# A nanobody against acyl carrier protein

A helix glutamate, offering a charged hydrogen-bond partner beside a patch of leucine and alanine side chains, marks this site on acyl carrier protein from Bacteroidota. Every structure and outcome here comes from a computer model's assessment of the interface, and none is measured.

Target: MDKSQKLDEVMALALSVPLEEINDDLAYQSIPEWDSMSHMVLMTELETAFGISIETDDMLEMNTMPKVREILQKYGVMQTN

Starting nanobody: EVQLQESGGGLVQAGGSLRLSCAASGSISSLYLAGWYRQAPGKQREVVAVINSRGNTVYVDSVKGRFTISRDNAKNTVYLQMNSLKPEDTAVYYCNVDSIGPGGESEWGKGTLVTVSS

A model of the two together, with the target as the first chain:
Amino acid sequence: MDKSQKLDEVMALALSVPLEEINDDLAYQSIPEWDSMSHMVLMTELETAFGISIETDDMLEMNTMPKVREILQKYGVMQTN
Amino acid sequence: EVQLQESGGGLVQAGGSLRLSCAASGSISSLYLAGWYRQAPGKQREVVAVINSRGNTVYVDSVKGRFTISRDNAKNTVYLQMNSLKPEDTAVYYCNVDSIGPGGESEWGKGTLVTVSS
Repeated sequence: MDKSQKLDEVMALALSVPLEEINDDLAYQSIPEWDSMSHMVLMTELETAFGISIETDDMLEMNTMPKVREILQKYGVMQTN
Repeated sequence: EVQLQESGGGLVQAGGSLRLSCAASGSISSLYLAGWYRQAPGKQREVVAVINSRGNTVYVDSVKGRFTISRDNAKNTVYLQMNSLKPEDTAVYYCNVDSIGPGGESEWGKGTLVTVSS
């Protein structure tokens, strides 16, 4: 499965939103479904999905879709197509 | 490695129902993500429904309220209940699973044809 498609699916499932909401404009608090509680759930789901342990400072920076992709690239999971 | 076996496709009239099944076997320790995808002639494969290990689900708008994805973790099996079928649902339906841990890499299911006649 393509890693970008996997990320979109994980985001949509964790936030309980349609896949169409997963786009470059999506950000923390840009929709009510992405709040502080769901953010922590999302971080746990990303760790599980990609088999990584995300540092707290990185979790705090993962607040937009571009930042989420950028930080996952830092962990080596978005470059293995 | 993970092996998939799909079943339940076929020819059905508009308004009818089908239930697709996807059994995962082989080197699988636990399912994390599972989904159904479809490809109609001349179109790209699209997500139909996905489910995670917590039971959260997401559907494409065109099937919302008509299709239901579910899973049986004990059998490593994923289902797609398809109700109120329309001719535009005609496609090859694919299953895909993603496993956590050393169980293995997911592969696409072989696909099963669903044809909805008017």

Numbering is sequential along each chain, not by an antibody scheme. The glutamate is target E45, met at first by binder Y32 and R54. Each mutant is made from, and compared with, the parent sequence, meaning the best design so far. All mutations are in the binder.

## CDR1 and the helix bearing target E45

Binder Y32 hydrogen-bonds to target E45 and rests against T48 and A49, while binder D98 forms a salt bridge with target K6. What follows from Y to T at position 32 with D to Y at position 98?

Prediction: The mutant ranks far lower, and the model cannot place it reliably. Threonine probably lacks tyrosine's reach, and position 98 loses its charge; either could be responsible.

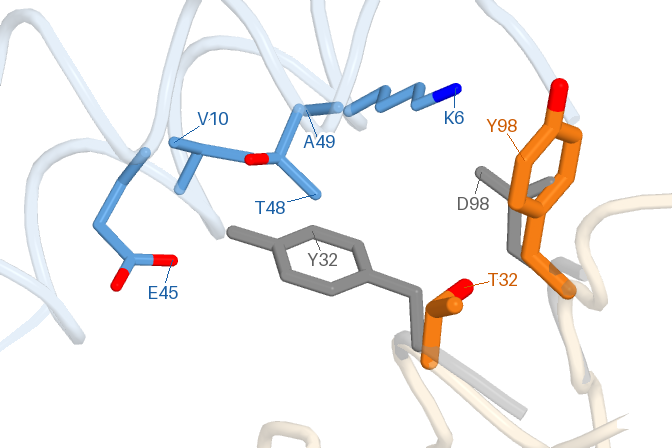
Y to T at 32 and D to Y at 98, overlaid on the parent pose, with old side chains gray, new ones orange and target K6, E45, T48 and A49 blue. Only one of the repeated predictions is pictured each time, with dashes for its possible hydrogen bonds; the description keeps to bonds found in a majority of the models.

Binder L33 only grazes target K6, E9, V10 and L13. How does L to E at position 33 fare with Y to W at position 32, the partner of target E45?

Prediction: The calculation strongly disfavors the pair and yields no trustworthy complex. Tryptophan lacks the hydroxyl, and the new glutamate may repel target E9.

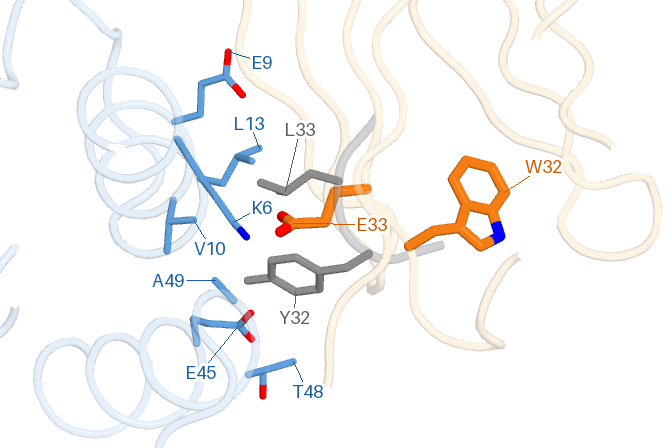
L to E at 33 and Y to W at 32, overlaid on the parent pose near target E9, L13 and E45.

What about Y to R at position 32, facing target E45, plus I to F at position 51, which scarcely reaches target L13?

Prediction: These mutations are expected to reduce affinity sharply, and the binding mode is uncertain. Arginine could pair with a glutamate but may replace the ring's packing poorly, while phenylalanine may crowd CDR2.

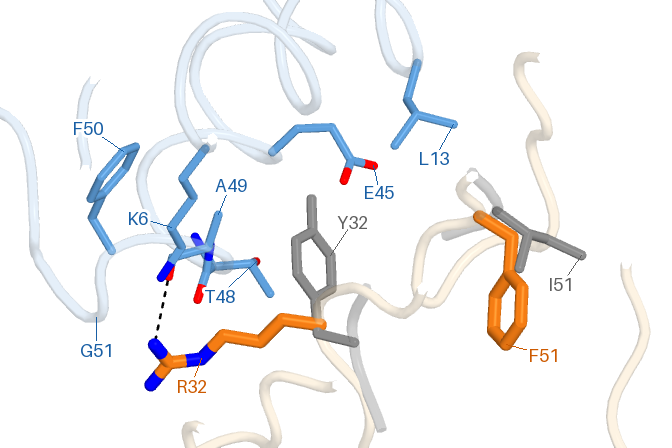
Y to R at 32 and I to F at 51, with target L13, E45, T48 and A49.

Binder N96 lies against target M1. What if N to S at position 96 accompanies Y to F at position 32, beside target E45, T48 and A49?

Prediction: A much lower rank results, without a dependable structure. Losing the tyrosine hydroxyl is a plausible cause, though the serine's effect cannot be separated.

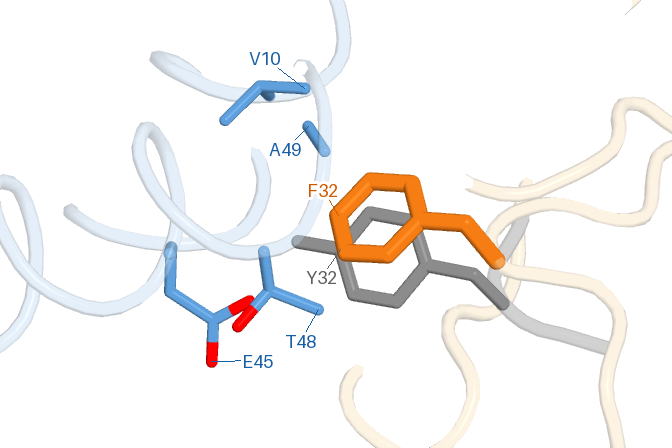
Y to F at 32, with target V10, E45, T48 and A49.

## CDR1 and CDR2 around target L13

Binder N56 makes only glancing contact with target L13. What does N to F at position 56 do?

Prediction: The rank is essentially unchanged, and the parent sequence stays. The ring settles on target L13 as binder V50 loses that contact, so gains and losses may cancel.

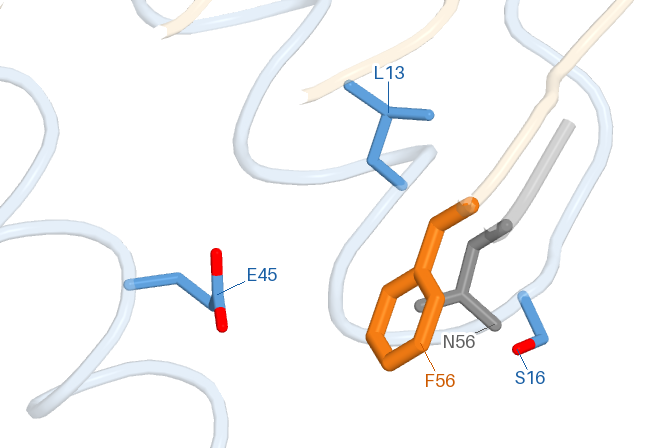
N to F at 56, with target L13, S16 and E45.

Binder V50 sits against target E9 and L13. How does V to K at position 50 combine with Y to L at position 32, opposite target E45?

Prediction: The combination is heavily disfavored by the calculation, and no clear docking emerges. Leucine's side chain cannot hydrogen-bond, and lysine may bury its charge against target L13 despite the nearby E9.

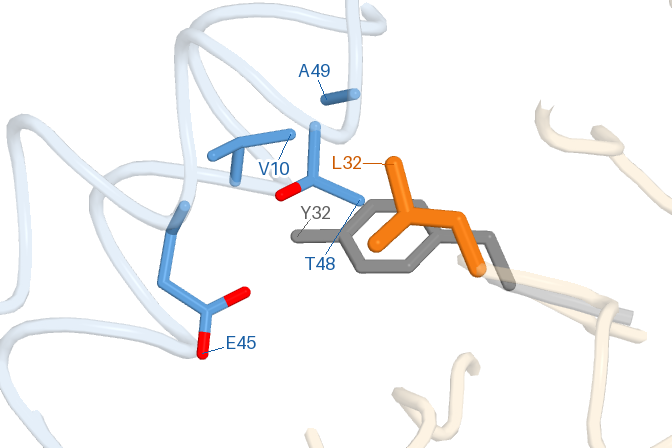
Y to L at 32, with target V10, E45, T48 and A49.

Binder L33 skims the helix bearing target L13, and binder N52 brushes target L13 and E45. What comes of L to Y at position 33 with N to V at position 52?

Prediction: Affinity is expected to fall steeply, with no reliable placement. Tyrosine may be too bulky here, or valine may remove a useful polar group.

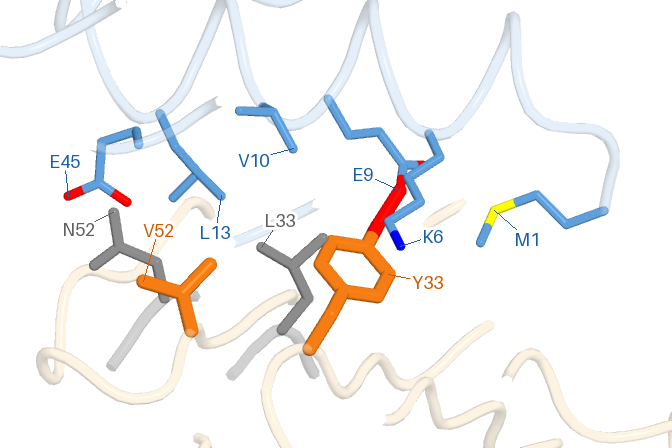
L to Y at 33 and N to V at 52, with target K6, E9, L13 and E45.

Suppose Y to V at position 32, the contact for target E45, T48 and A49, joins L to F at position 33, lightly touching target L13. What happens?

Prediction: This mutant ranks far below the parent sequence, its orientation unresolved. A ring at 33 apparently does not substitute for one at 32.

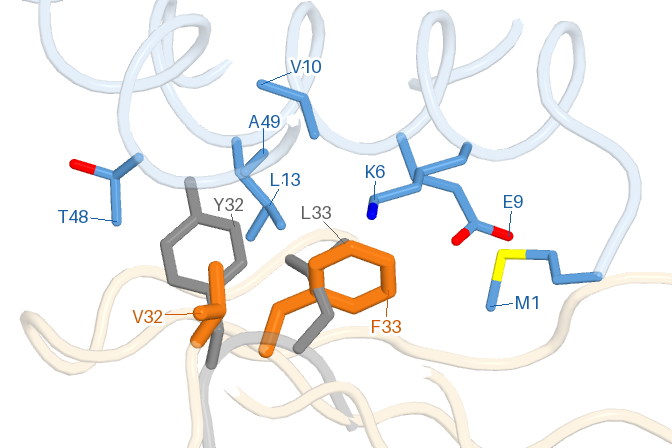
Y to V at 32 and L to F at 33, with target E9, L13, T48 and A49.

What is the effect of V to I at position 50, against target E9 and L13, with N to T at position 52, at the fringe of target L13 and E45?

Prediction: Both changes are modest, yet the calculation strongly disfavors them together. There is no credible complex to explain why, though space near target L13 may be tight.

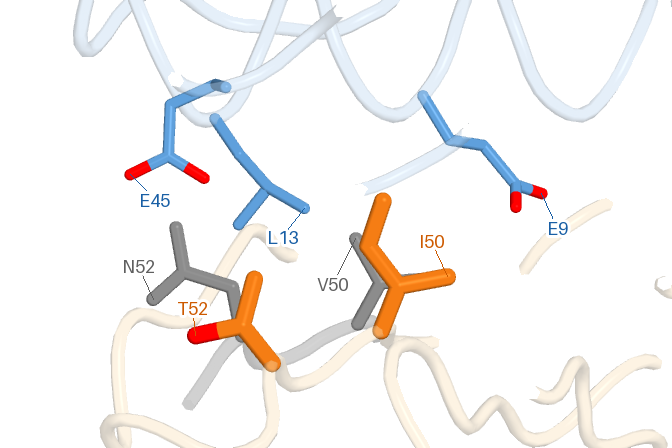
V to I at 50 and N to T at 52, with target E9, L13 and E45.

Binder V58 nestles among target A12, L13 and L19. How does V to S at position 58 fare?

Prediction: Little change in affinity is expected, so the starting design remains the parent sequence. Serine still touches target L13 and hydrogen-bonds to the backbone of V17 and L19, while binder residues 59 to 61 gain contacts with target L19 and E20. These gains may just offset the lost nonpolar packing.

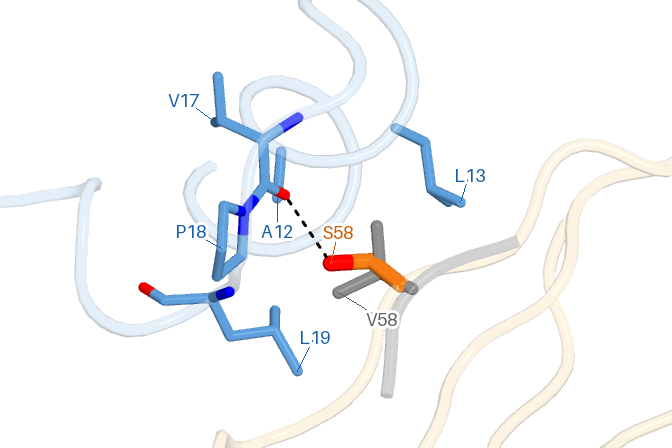
V to S at 58, with target A12, L13, V17 and L19.

## CDR3 and the region around target T48

Binder I100 leans on target T48, while binder P102 has no lasting contact. What follows from I to G at position 100 with P to F at position 102?

Prediction: The mutant ranks higher and becomes the parent sequence. G100 barely meets the target, but binder F102 lies against target G51, I52 and V77. Backbone hydrogen bonds join binder G101 to target T48 and binder F102 to target F50. Replacing proline frees a backbone NH, and glycine may help the loop bend into place, so neither mutation can take sole credit.

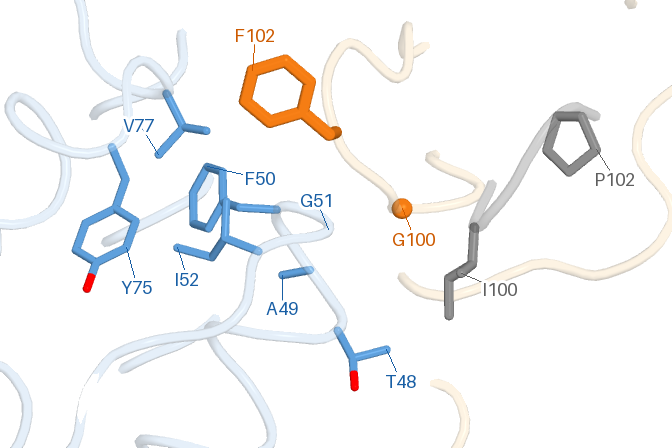
I to G at 100 and P to F at 102, with the old binder overlaid on the new pose near target T48, F50, I52 and V77.

## The CDR loops from target L19 to A49

Binder N56 grazes target L13, and binder Y59 has no steady partner. What does N to F at position 56 do alongside Y to F at position 59?

Prediction: The pair is favored by the calculation, and both mutations are carried forward. Binder F56 spans target L13 and E45, while binder F59 only skims target P18, L19 and E20. Binder N52 and R54 gain hydrogen bonds to target E45 and T48, respectively, although binder Y32 and V50 each lose a contact. Since F56 alone made little difference earlier, any benefit from it may depend on F59 or the altered CDR3.

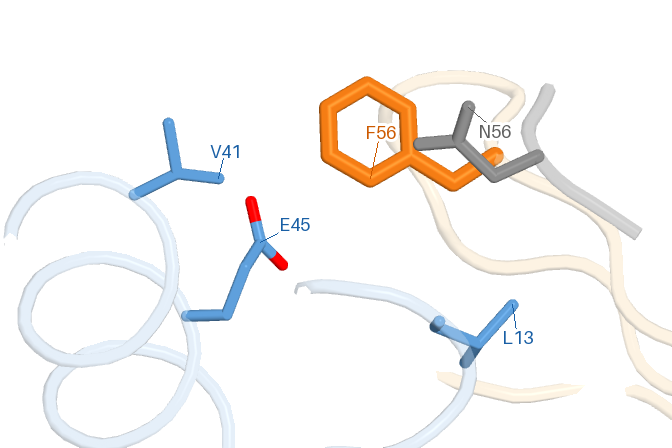
N to F at 56, with target L13, V41 and E45.

Binder V58 now touches target A12, L13, P18 and L19, and binder G101 pairs its backbone with target T48 and A49. What about V to K at position 58 with G to E at position 101?

Prediction: The changes are expected to reduce affinity greatly. Lysine still lies along the target, but binder E101 loses the backbone bonds, and binder N52, R54 and F56 lose contacts with target E45 or T48. Either long side chain could be displacing its loop.

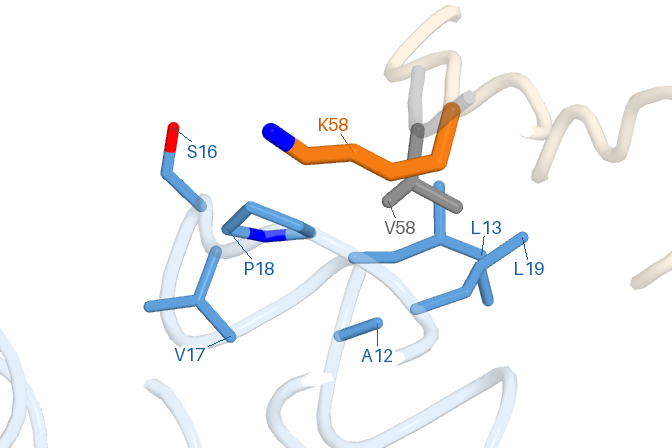
V to K at 58, with target A12, L13, S16 and L19.

With binder V58 still against target A12, L13, P18 and L19, what does V to A at position 58 do?

Prediction: It ranks far higher and gives the next parent sequence. Alanine touches only target A12 and L13, but binder F59 gains a backbone hydrogen bond with target L19, and binder V60 meets target E20. A smaller side chain probably lets the strand approach. Serine allowed similar contacts without a gain, perhaps because of its polarity or the different parent sequence.

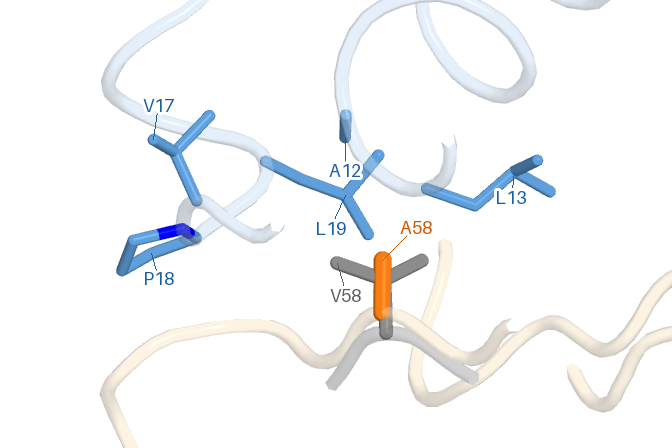
V to A at 58, with target A12, L13, P18 and L19.

Binder F59 bonds through its backbone to target L19, as binder G101 does to target T48 and A49. How do F to Y at position 59 and G to K at position 101 fare?

Prediction: The calculation disfavors this mutant. Y59 keeps its bond, whereas K101 disengages and binder F102 loses its backbone bond to target F50. That points toward the loss of glycine, without isolating it.

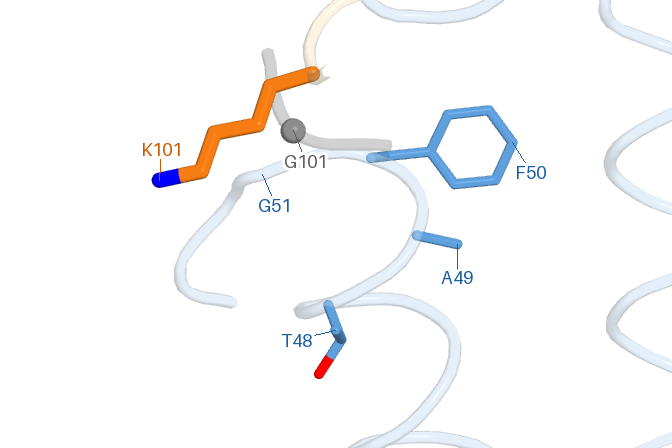
G to K at 101, with target T48, A49, F50 and G51.

Binder Y32 still engages target E45, T48 and A49. What happens with Y to N at position 32 alone?

Prediction: A large drop in affinity is expected, and the model finds no convincing arrangement. Here the effect belongs to position 32. Asparagine can hydrogen-bond but probably lacks the reach and flat packing surface of tyrosine.

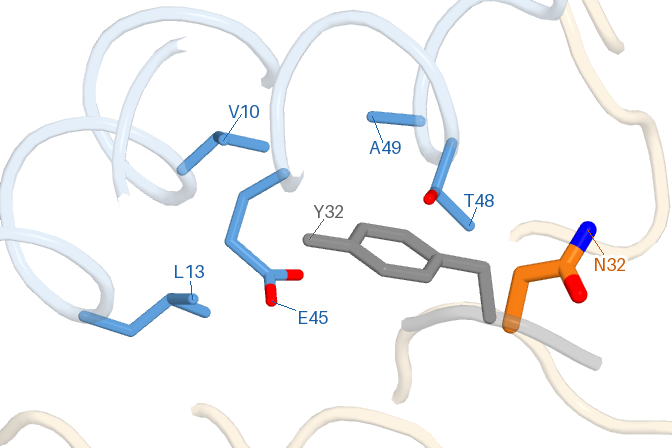
Y to N at 32, overlaid on the parent pose near target E45, T48 and A49.

Binder N52 touches target L13 and hydrogen-bonds to E45, while binder F56 covers target L13, V41 and E45. What results from N to T at position 52 with F to A at position 56?

Prediction: The mutant ranks much lower. T52 keeps only the contact with target L13, binder A56 hardly reaches it, and binder R54 loses its hydrogen bond to target T48 and its packing against E45. These three binder positions appear to support one another.

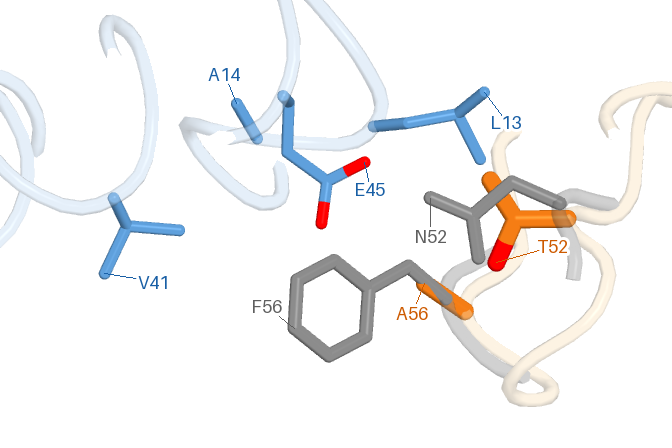
N to T at 52 and F to A at 56, with target L13, V41 and E45.

Binder V50 rests on target E9 and L13. What does V to L at position 50 change?

Prediction: Leucine is disfavored by the calculation, so valine stays. It adds a contact with target L19, but binder N52 comes away from target L13 and binder V60 from target E20. The extra bulk may wedge the surfaces apart.

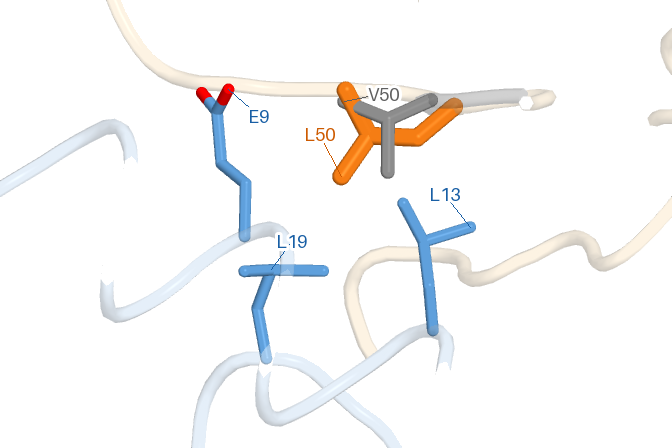
V to L at 50, with target E9, L13 and L19.

## The whole interface

The best design carries F56, A58, F59, G100 and F102. It ranks far above the start, and its interface is predicted with confidence.

Final nanobody: EVQLQESGGGLVQAGGSLRLSCAASGSISSLYLAGWYRQAPGKQREVVAVINSRGFTAFVDSVKGRFTISRDNAKNTVYLQMNSLKPEDTAVYYCNVDSGGFGGESEWGKGTLVTVSS

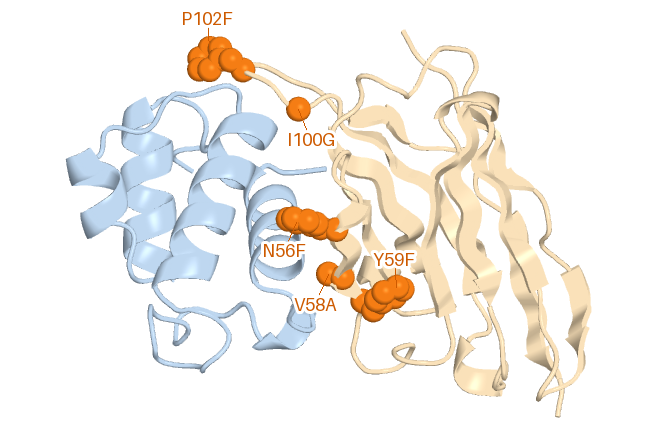
The final complex, with the target pale blue, the binder pale orange and side chains that differ from the start as orange spheres.

The predictions favor a binder that surrounds target E45, with hydrogen bonds from binder Y32 and N52, a salt bridge from R54, and a ring at 56 that also covers target L13 and V41. Near target A12 and L13 they favor compact nonpolar side chains, valine at binder position 50 and alanine at 58, leaving the backbone at 59 free to pair with target L19.

In CDR3 they favor glycines at 100 and 101 followed by phenylalanine, a combination that bonds to the target backbone from T48 to F50 and sets a ring against target I52 and V77. Binder Y37 and D98 supply polar contacts to target E9 and K6, though neither is tested alone.

The calculations argue against replacing binder Y32 or enlarging position 50. On the evidence of paired mutations only, they also discourage long charged side chains at 58 and 101, rings or an acid at 33, and valine or threonine at 52.